# Designing a minibinder against a gene transfer agent family protein

The target was a gene transfer agent family protein.

Target sequence: MSDAPTHRQFFGDTERNFRLKPELVTELERITGAGIGGLSRRFFAGDFRHAELLGVIRLGLIGGGEDPETAAALIDAYAAPRPLMELYPIAVGILEVLMFGKVSTDEE

Starting binder: SEKERILELRKEWLLLFMKNMADLFKEYIKRLVEDDDDDDLEEEAIEIKETLELLLDAMEQADGDSFDKVYEEFQKYLSSAIRRLRKRRQ

Computed backbone of the complex, before any changes:
Amino acid sequence: MSDAPTHRQFFGDTERNFRLKPELVTELERITGAGIGGLSRRFFAGDFRHAELLGVIRLGLIGGGEDPETAAALIDAYAAPRPLMELYPIAVGILEVLMFGKVSTDEE
Amino acid sequence: SEKERILELRKEWLLLFMKNMADLFKEYIKRLVEDDDDDDLEEEAIEIKETLELLLDAMEQADGDSFDKVYEEFQKYLSSAIRRLRKRRQ
């Protein structure tokens, strides 16, 4: 059973699911060295490292159902070579549902 | 109430994100001018910037369900704009 809402968005060549489950939040904190609350605030404020951006998307893919090797390949193909302007909205979408839950987009 | 507080915080954070995206398009327009790109690309970039600014203004004034609808419009427009920018750079 999922504890965190899923963010759905087009990424690469198809719609994909992104979700940061509790264990993946812990992993994100470890690899970035930042607490999830502060990291999320910094993302919305536009203050993030490239590795942090890729990490949010990669771990989101894993939580959304991709195995780790597939998630890494998707990052290499569709995220790492792309301008940050294209990736930033994806990371914000993932963190928005993590921080605030699903608010109204699906149903009441 | 706590629900109202959470929704206000979410609006505050989303507005920061939207302002950052508008700033990124401003920088993109500056680079188009410097790179001596064609008039059609520059005009499209300006229209995108102006549309994002109008959506930001609408979101600042919206609340409740209207905020979510305007934000959905912003997300759709942003996705389309990013795809057009990607296409032009290739």

All structures and effects described here were computed, and none has been confirmed by experiment.

Design 1. R10W, W13Y and M21W, all in the binder's first helix, were predicted to bind worse than the starting design. Position 10 traded its salt bridge with target Glu96 for a hydrogen bond, and Tyr13 no longer reached target Ser40. Trp21 added a hydrogen bond to the backbone of target Met85, but binder Asn20 lost one to target Tyr88. The lost polar contacts may have outweighed the gains.

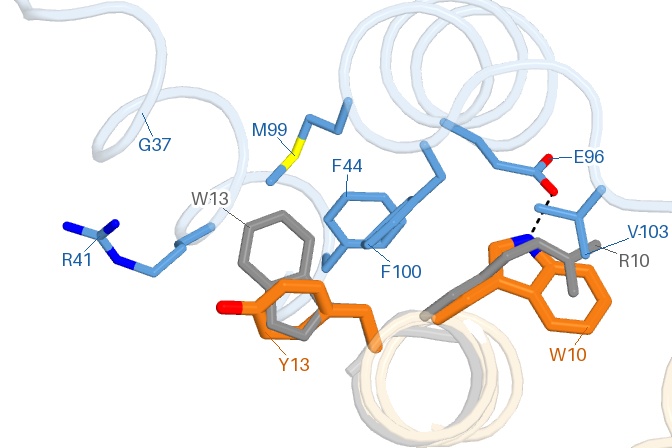
W13Y and R10W near target Phe44, Glu96 and Phe100, with old side chains in gray, new ones in orange and target residues in blue. Only one of the repeated predictions is pictured each time, with dashes for its possible hydrogen bonds; only those that persist from model to model count as bonds in the text.

Design 2. W13L, in helix 1, and the loop changes D63N and D65K were expected to help, and this design became the parent, the base for further changes. Leu13 gave up target Ser40 and Arg41 but kept the hydrophobic Phe44, Met99 and Phe100. Lys65 reached target Asp106, while Asn63 had no lasting contact. A snugger fit at 13 or less negative charge facing an acidic target could explain the gain.

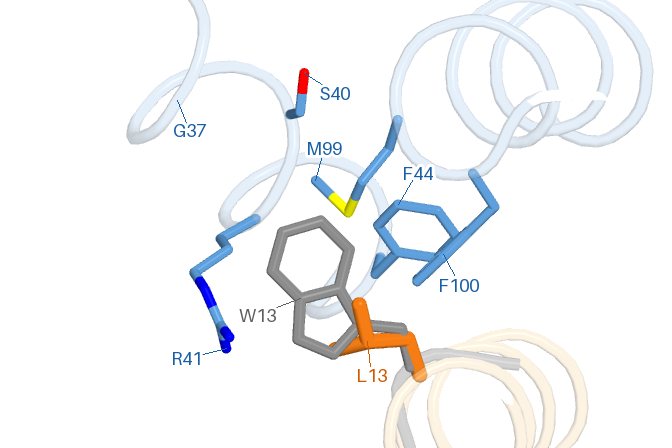
W13L beside target Arg41, Phe44, Met99 and Phe100.

Design 3. For R10W, M21Y and L24W, the predicted effect was strongly negative. No reliable binding arrangement emerged. In the parent, Arg10 paired with target Glu96, while Met21 and Leu24, further along helix 1, lay against target Met85 and Tyr88. Larger rings may have crowded that patch just as the salt bridge was removed.

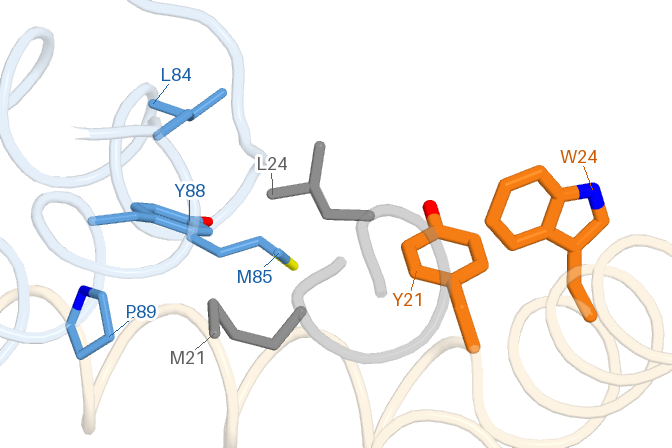
M21Y and L24W overlaid on the parent's pose, near target Leu84, Met85, Tyr88 and Pro89.

Design 4. F17Y left predicted binding about the same, and the parent stayed. Like the phenylalanine, this tyrosine in the middle of helix 1 rested on target Tyr88, Pro89 and Val92. It also added packing and a backbone hydrogen bond with target Phe44. The site seemed to tolerate the hydroxyl without rewarding it.

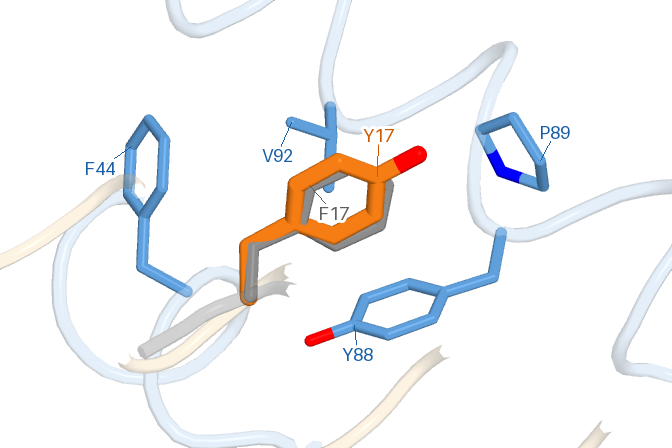
F17Y among target Phe44, Tyr88, Pro89 and Val92.

Design 5. L16G with F17H was expected to hurt badly, and the binder could not be placed with confidence. Leu16 had covered target Phe44 and Ala45, next to Phe17's hydrophobic site. Glycine removes a side chain and tends to destabilize helices, and histidine is more polar than phenylalanine, so either could have been responsible.

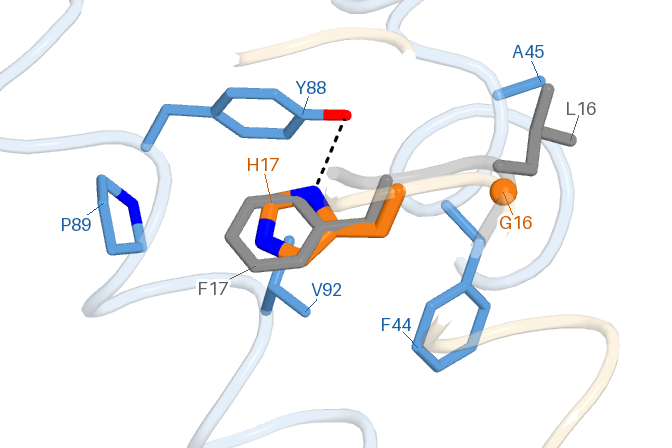
L16G and F17H with target Phe44, Ala45, Tyr88, Pro89 and Val92.

Design 6. With K3I, M21F and F25I, the binder was predicted to bind far worse. Near the start of helix 1, Ile3 could not make lysine's hydrogen bonds to the backbone of target Ser104 and Glu107. Phe21 and Ile25 kept their predecessors' partners, including target Met85, but binder Asn20 lost its bond to target Tyr88. The new shapes may have disturbed the helix's fit.

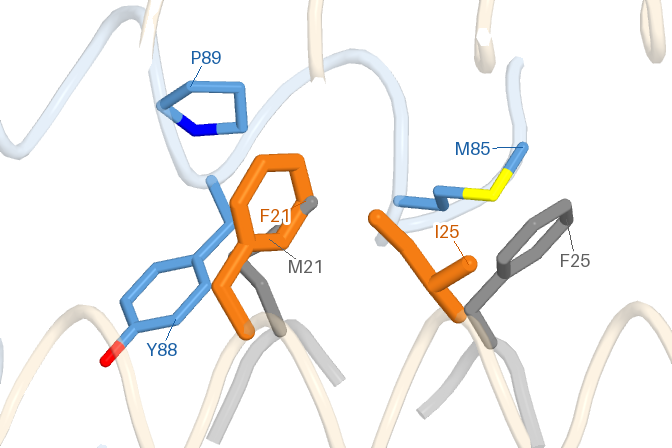
M21F and F25I against target Met85, Tyr88 and Pro89.

Design 7. R86Q, in helix 3, had a negative predicted effect. Arg86 had formed a salt bridge with target Glu86, whereas the neutral glutamine only brushed that residue. The attraction was apparently worth more than any repulsion from nearby target Arg82.

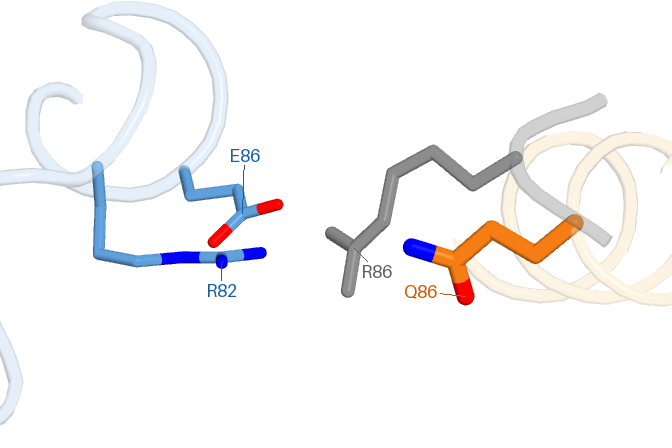
R86Q near target Arg82 and Glu86.

Design 8. The combination of R10K, L24A and K65H was expected to hurt severely. Lys10 preserved both the salt bridge to target Glu96 and the contact with Phe100, and His65 in the loop left target Asp106 to graze Glu107. Ala24 lost all of leucine's packing with target Leu84, Met85 and Tyr88, and binder Asn20 lost its bond to Tyr88. That made the shortened side chain at 24 the likeliest cause.

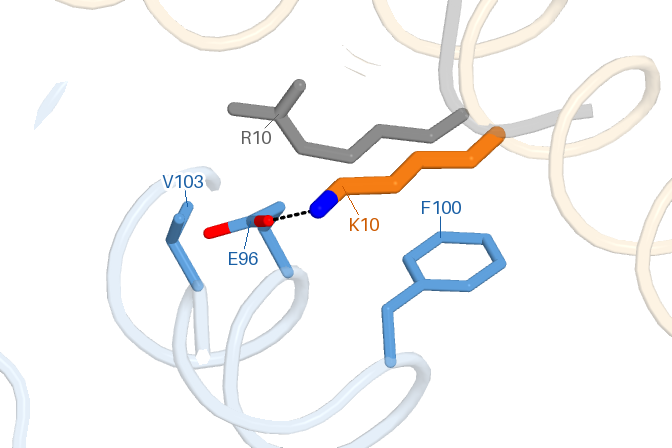
R10K beside target Glu96, Phe100 and Val103.

Design 9. L14D alone was predicted to bind much worse, leaving no dependable model of the complex. Leu14, in helix 1, had only lightly touched target Phe44, Val92 and Glu96. Aspartate would put a negative charge beside two hydrophobic residues and another acid, which probably explains why so modest a contact mattered.

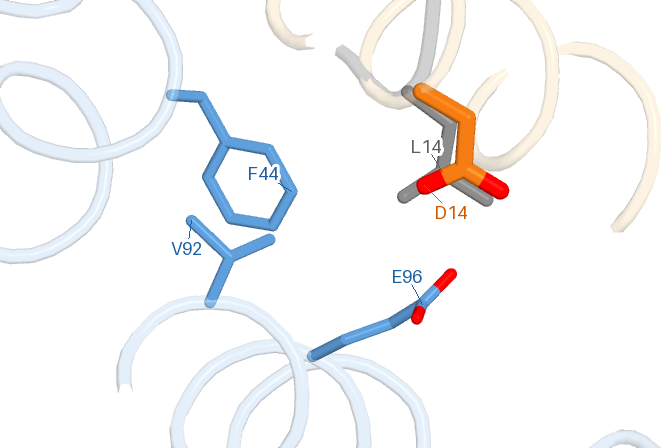
L14D near target Phe44, Val92 and Glu96.

Design 10. The predicted effect of I82V, in helix 3, was roughly neutral, and it was not kept. Valine settled against target Met85, which isoleucine had only skimmed. Meanwhile, binder Met21 lost Met85 and binder Leu24 lost target Tyr88, so the gain and losses may have cancelled.

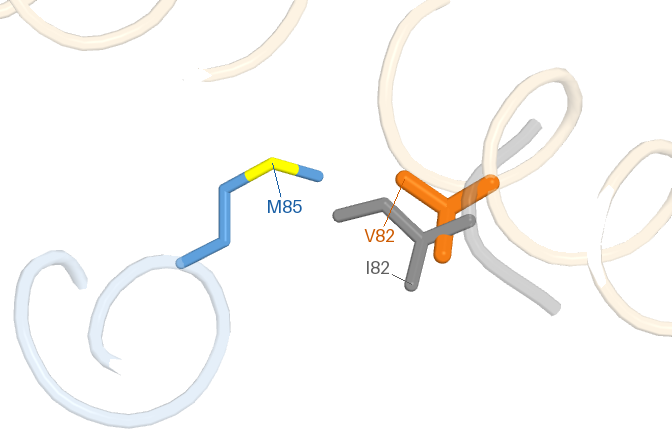
I82V next to target Met85.

Design 11. N20G and F25M together had a large negative predicted effect. Asn20 had tied helix 1 to the target through hydrogen bonds with the Phe44 and Ala45 backbone and with Tyr88, and glycine kept none of them. Met25 still lay against target Met85, which pointed to the missing asparagine as the more probable cause.

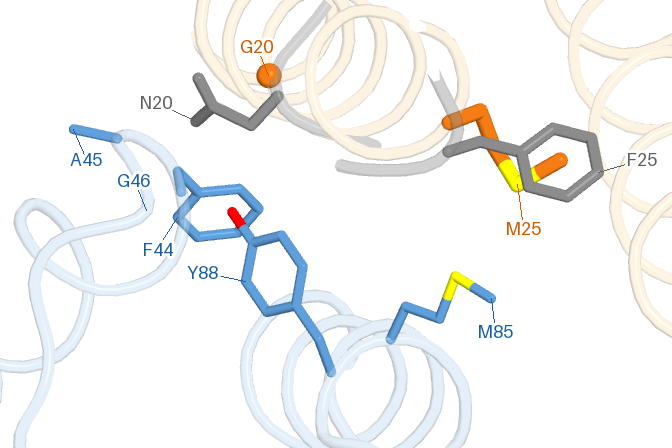
N20G and F25M with target Phe44, Ala45, Met85 and Tyr88.

Design 12. L7E, L24I and I82M were expected to hurt. Glu7, early in helix 1, dropped leucine's contacts with target Val103 and Thr105. Ile24 kept target Met85 but lost Leu84 and Tyr88, suggesting that shape mattered there as well as hydrophobicity. Met82 packed against Met85, seemingly too little to compensate.

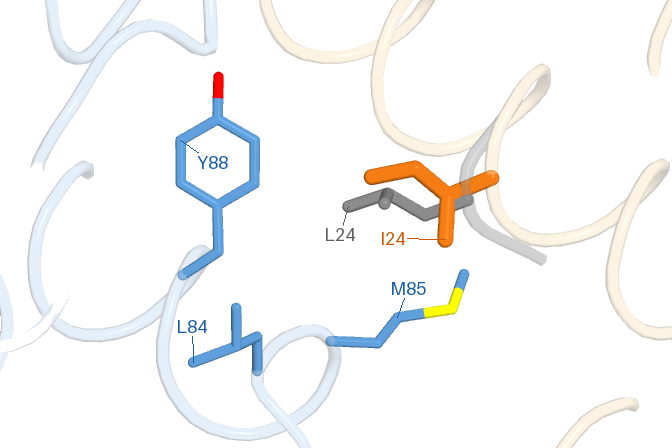
L24I beside target Leu84, Met85 and Tyr88.

Design 13. Carrying S79R and I82F in helix 3, this design was predicted to bind better and became the parent. Where isoleucine had just reached target Met85, the phenylalanine ring spread across Pro83, Met85 and Glu86. Position 79 made no persistent contact before or after, so the broader packing was the likelier source of the gain, though the changes were not tested separately. Binder Lys65 also lost its contact with target Asp106.

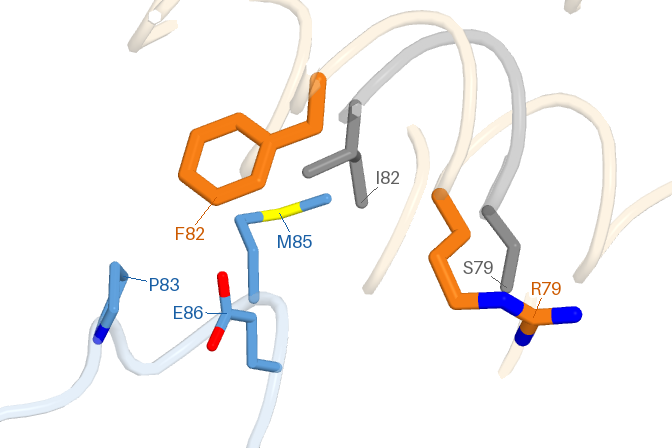
I82F and S79R with target Pro83, Met85 and Glu86.

Design 14. R10H with F25Y was expected to hurt greatly, and the complex had no trustworthy arrangement. Histidine is shorter than arginine and mostly neutral, making it a poor partner for target Glu96. Tyr25 also brought a hydroxyl to what had been a nonpolar contact with target Met85. Either could have contributed.

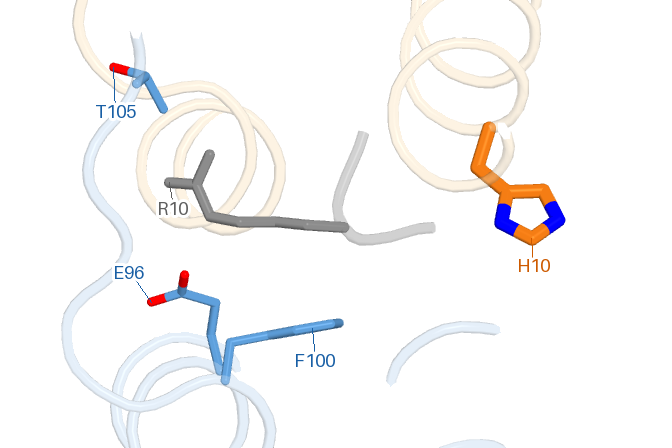
R10H overlaid on the parent's pose, near target Glu96, Phe100 and Thr105.

Design 15. The predicted effect of L9D, L14K and L16M, all in helix 1, was sharply negative. Lys14 gained a salt bridge to target Glu96 but left Phe44 and Val92. Asp9 kept only a trace of leucine's contact with target Phe100, and Met16 held target Ala45 but lost Phe44. The new charge pair apparently could not pay for the lost hydrophobic cover.

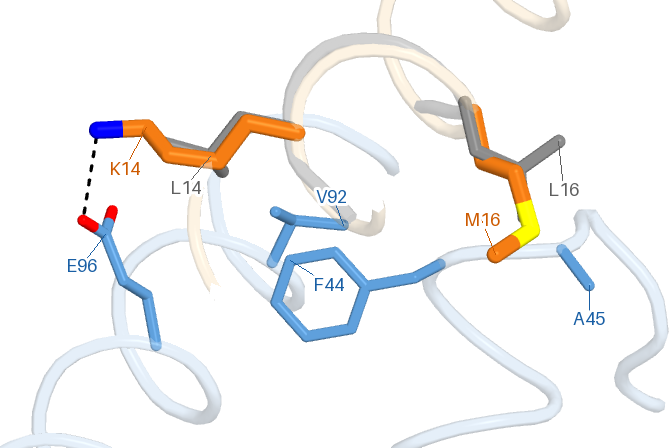
L14K and L16M near target Phe44, Ala45, Val92 and Glu96.

Design 16. A binder with L14Q and F17H was predicted to bind far worse and had no well-defined placement. Both changes put polar groups where the parent had met target Phe44 and Val92 with nonpolar ones. This fitted the earlier results with aspartate or lysine at 14 and histidine at 17, although only the aspartate had been tried alone.

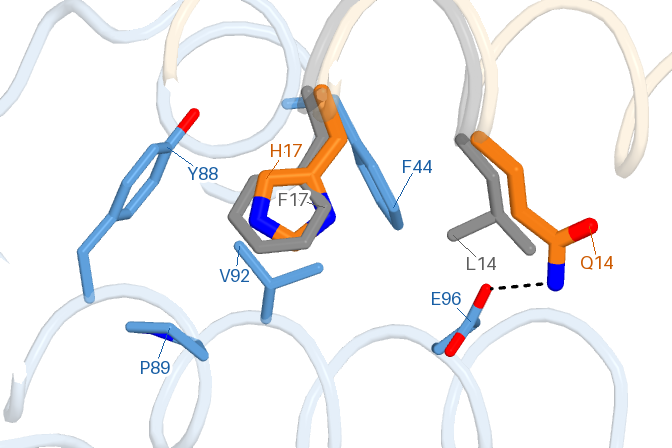
L14Q and F17H among target Phe44, Tyr88, Pro89, Val92 and Glu96.

Design 17. G64N, in a binder loop, was expected to help and gave the new parent. Gly64 had grazed target Thr105, while Asn64 made no lasting contact, and binder Phe17 lost a backbone hydrogen bond to target Phe44. The contacts did not explain the improvement.

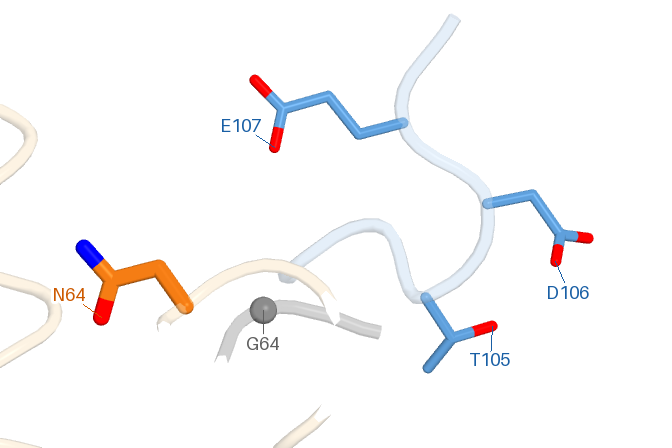
G64N near target Thr105, Asp106 and Glu107.

Design 18. D36M, in another loop, had a strongly negative predicted effect. Neither side chain engaged the target, yet binder Asn20 lost its hydrogen bond and packing with target Tyr88, and binder Leu24 lost target Leu84. The effect was presumably indirect, perhaps through the arrangement of the binder's helices.

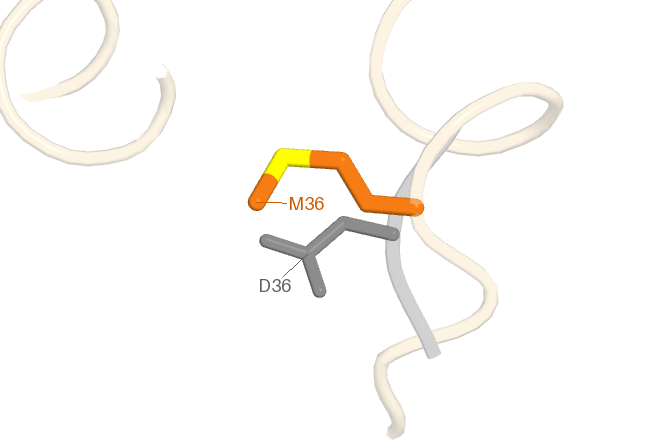
D36M, with no target residue close enough to be drawn.

Design 19. K3E and L24A were predicted to bind much worse. Glu3 lost lysine's faint contact with target Glu107, which it might also repel. Ala24 retained only a light touch on target Met85, and binder Asn20 stopped packing against target Tyr88. As in design 8, alanine seemed too small to fill this site.

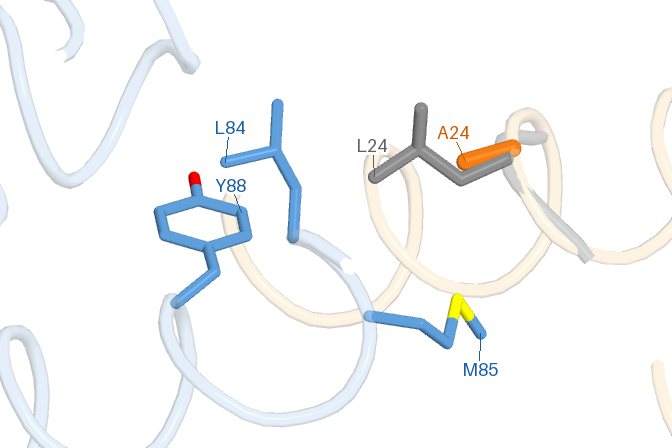
L24A beside target Leu84, Met85 and Tyr88.

The best overall was design 17, which carried W13L, D63N, G64N, D65K, S79R and I82F. It was predicted to bind far better than the starting design, with a confidently modelled interface.

Final binder: SEKERILELRKELLLLFMKNMADLFKEYIKRLVEDDDDDDLEEEAIEIKETLELLLDAMEQANNKSFDKVYEEFQKYLRSAFRRLRKRRQ

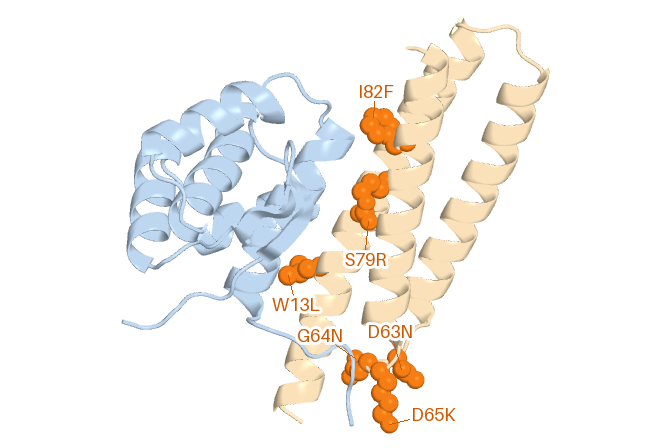
The whole final complex, with the target in pale blue, the binder in pale orange and side chains that differ from the start as orange spheres.

For this target, the predictions favored a mostly hydrophobic face on helix 1. Binder Ile6, Leu7, Leu9 and Leu13 covered the patch of target Met99, Phe100 and Val103, while Leu13, Leu14 and Leu16 surrounded target Phe44. Position 17 took phenylalanine or tyrosine against target Tyr88, Pro89 and Val92. Met21, Leu24 and Phe25 gathered around target Met85, and the larger ring of Phe82 appeared to extend that packing from helix 3.

The favored polar contacts were binder Arg10 with target Glu96, binder Arg86 with target Glu86, and binder Asn20 with target Tyr88 and the Phe44 and Ala45 backbone. Every design seen to lose the hydrogen bond from Asn20 to Tyr88 was predicted to bind worse.

The predictions argued against polar or charged residues at 14, histidine at 17, glycine at 16 or 20, aromatic rings at 21, replacing Leu24, and removing the positive charge at 10 or 86. Most of these were tried only alongside other changes, so the evidence was firmest for L14D and R86Q. Loops mattered even without steady target contacts, with asparagine favored over glycine at 64 and aspartate over methionine at 36.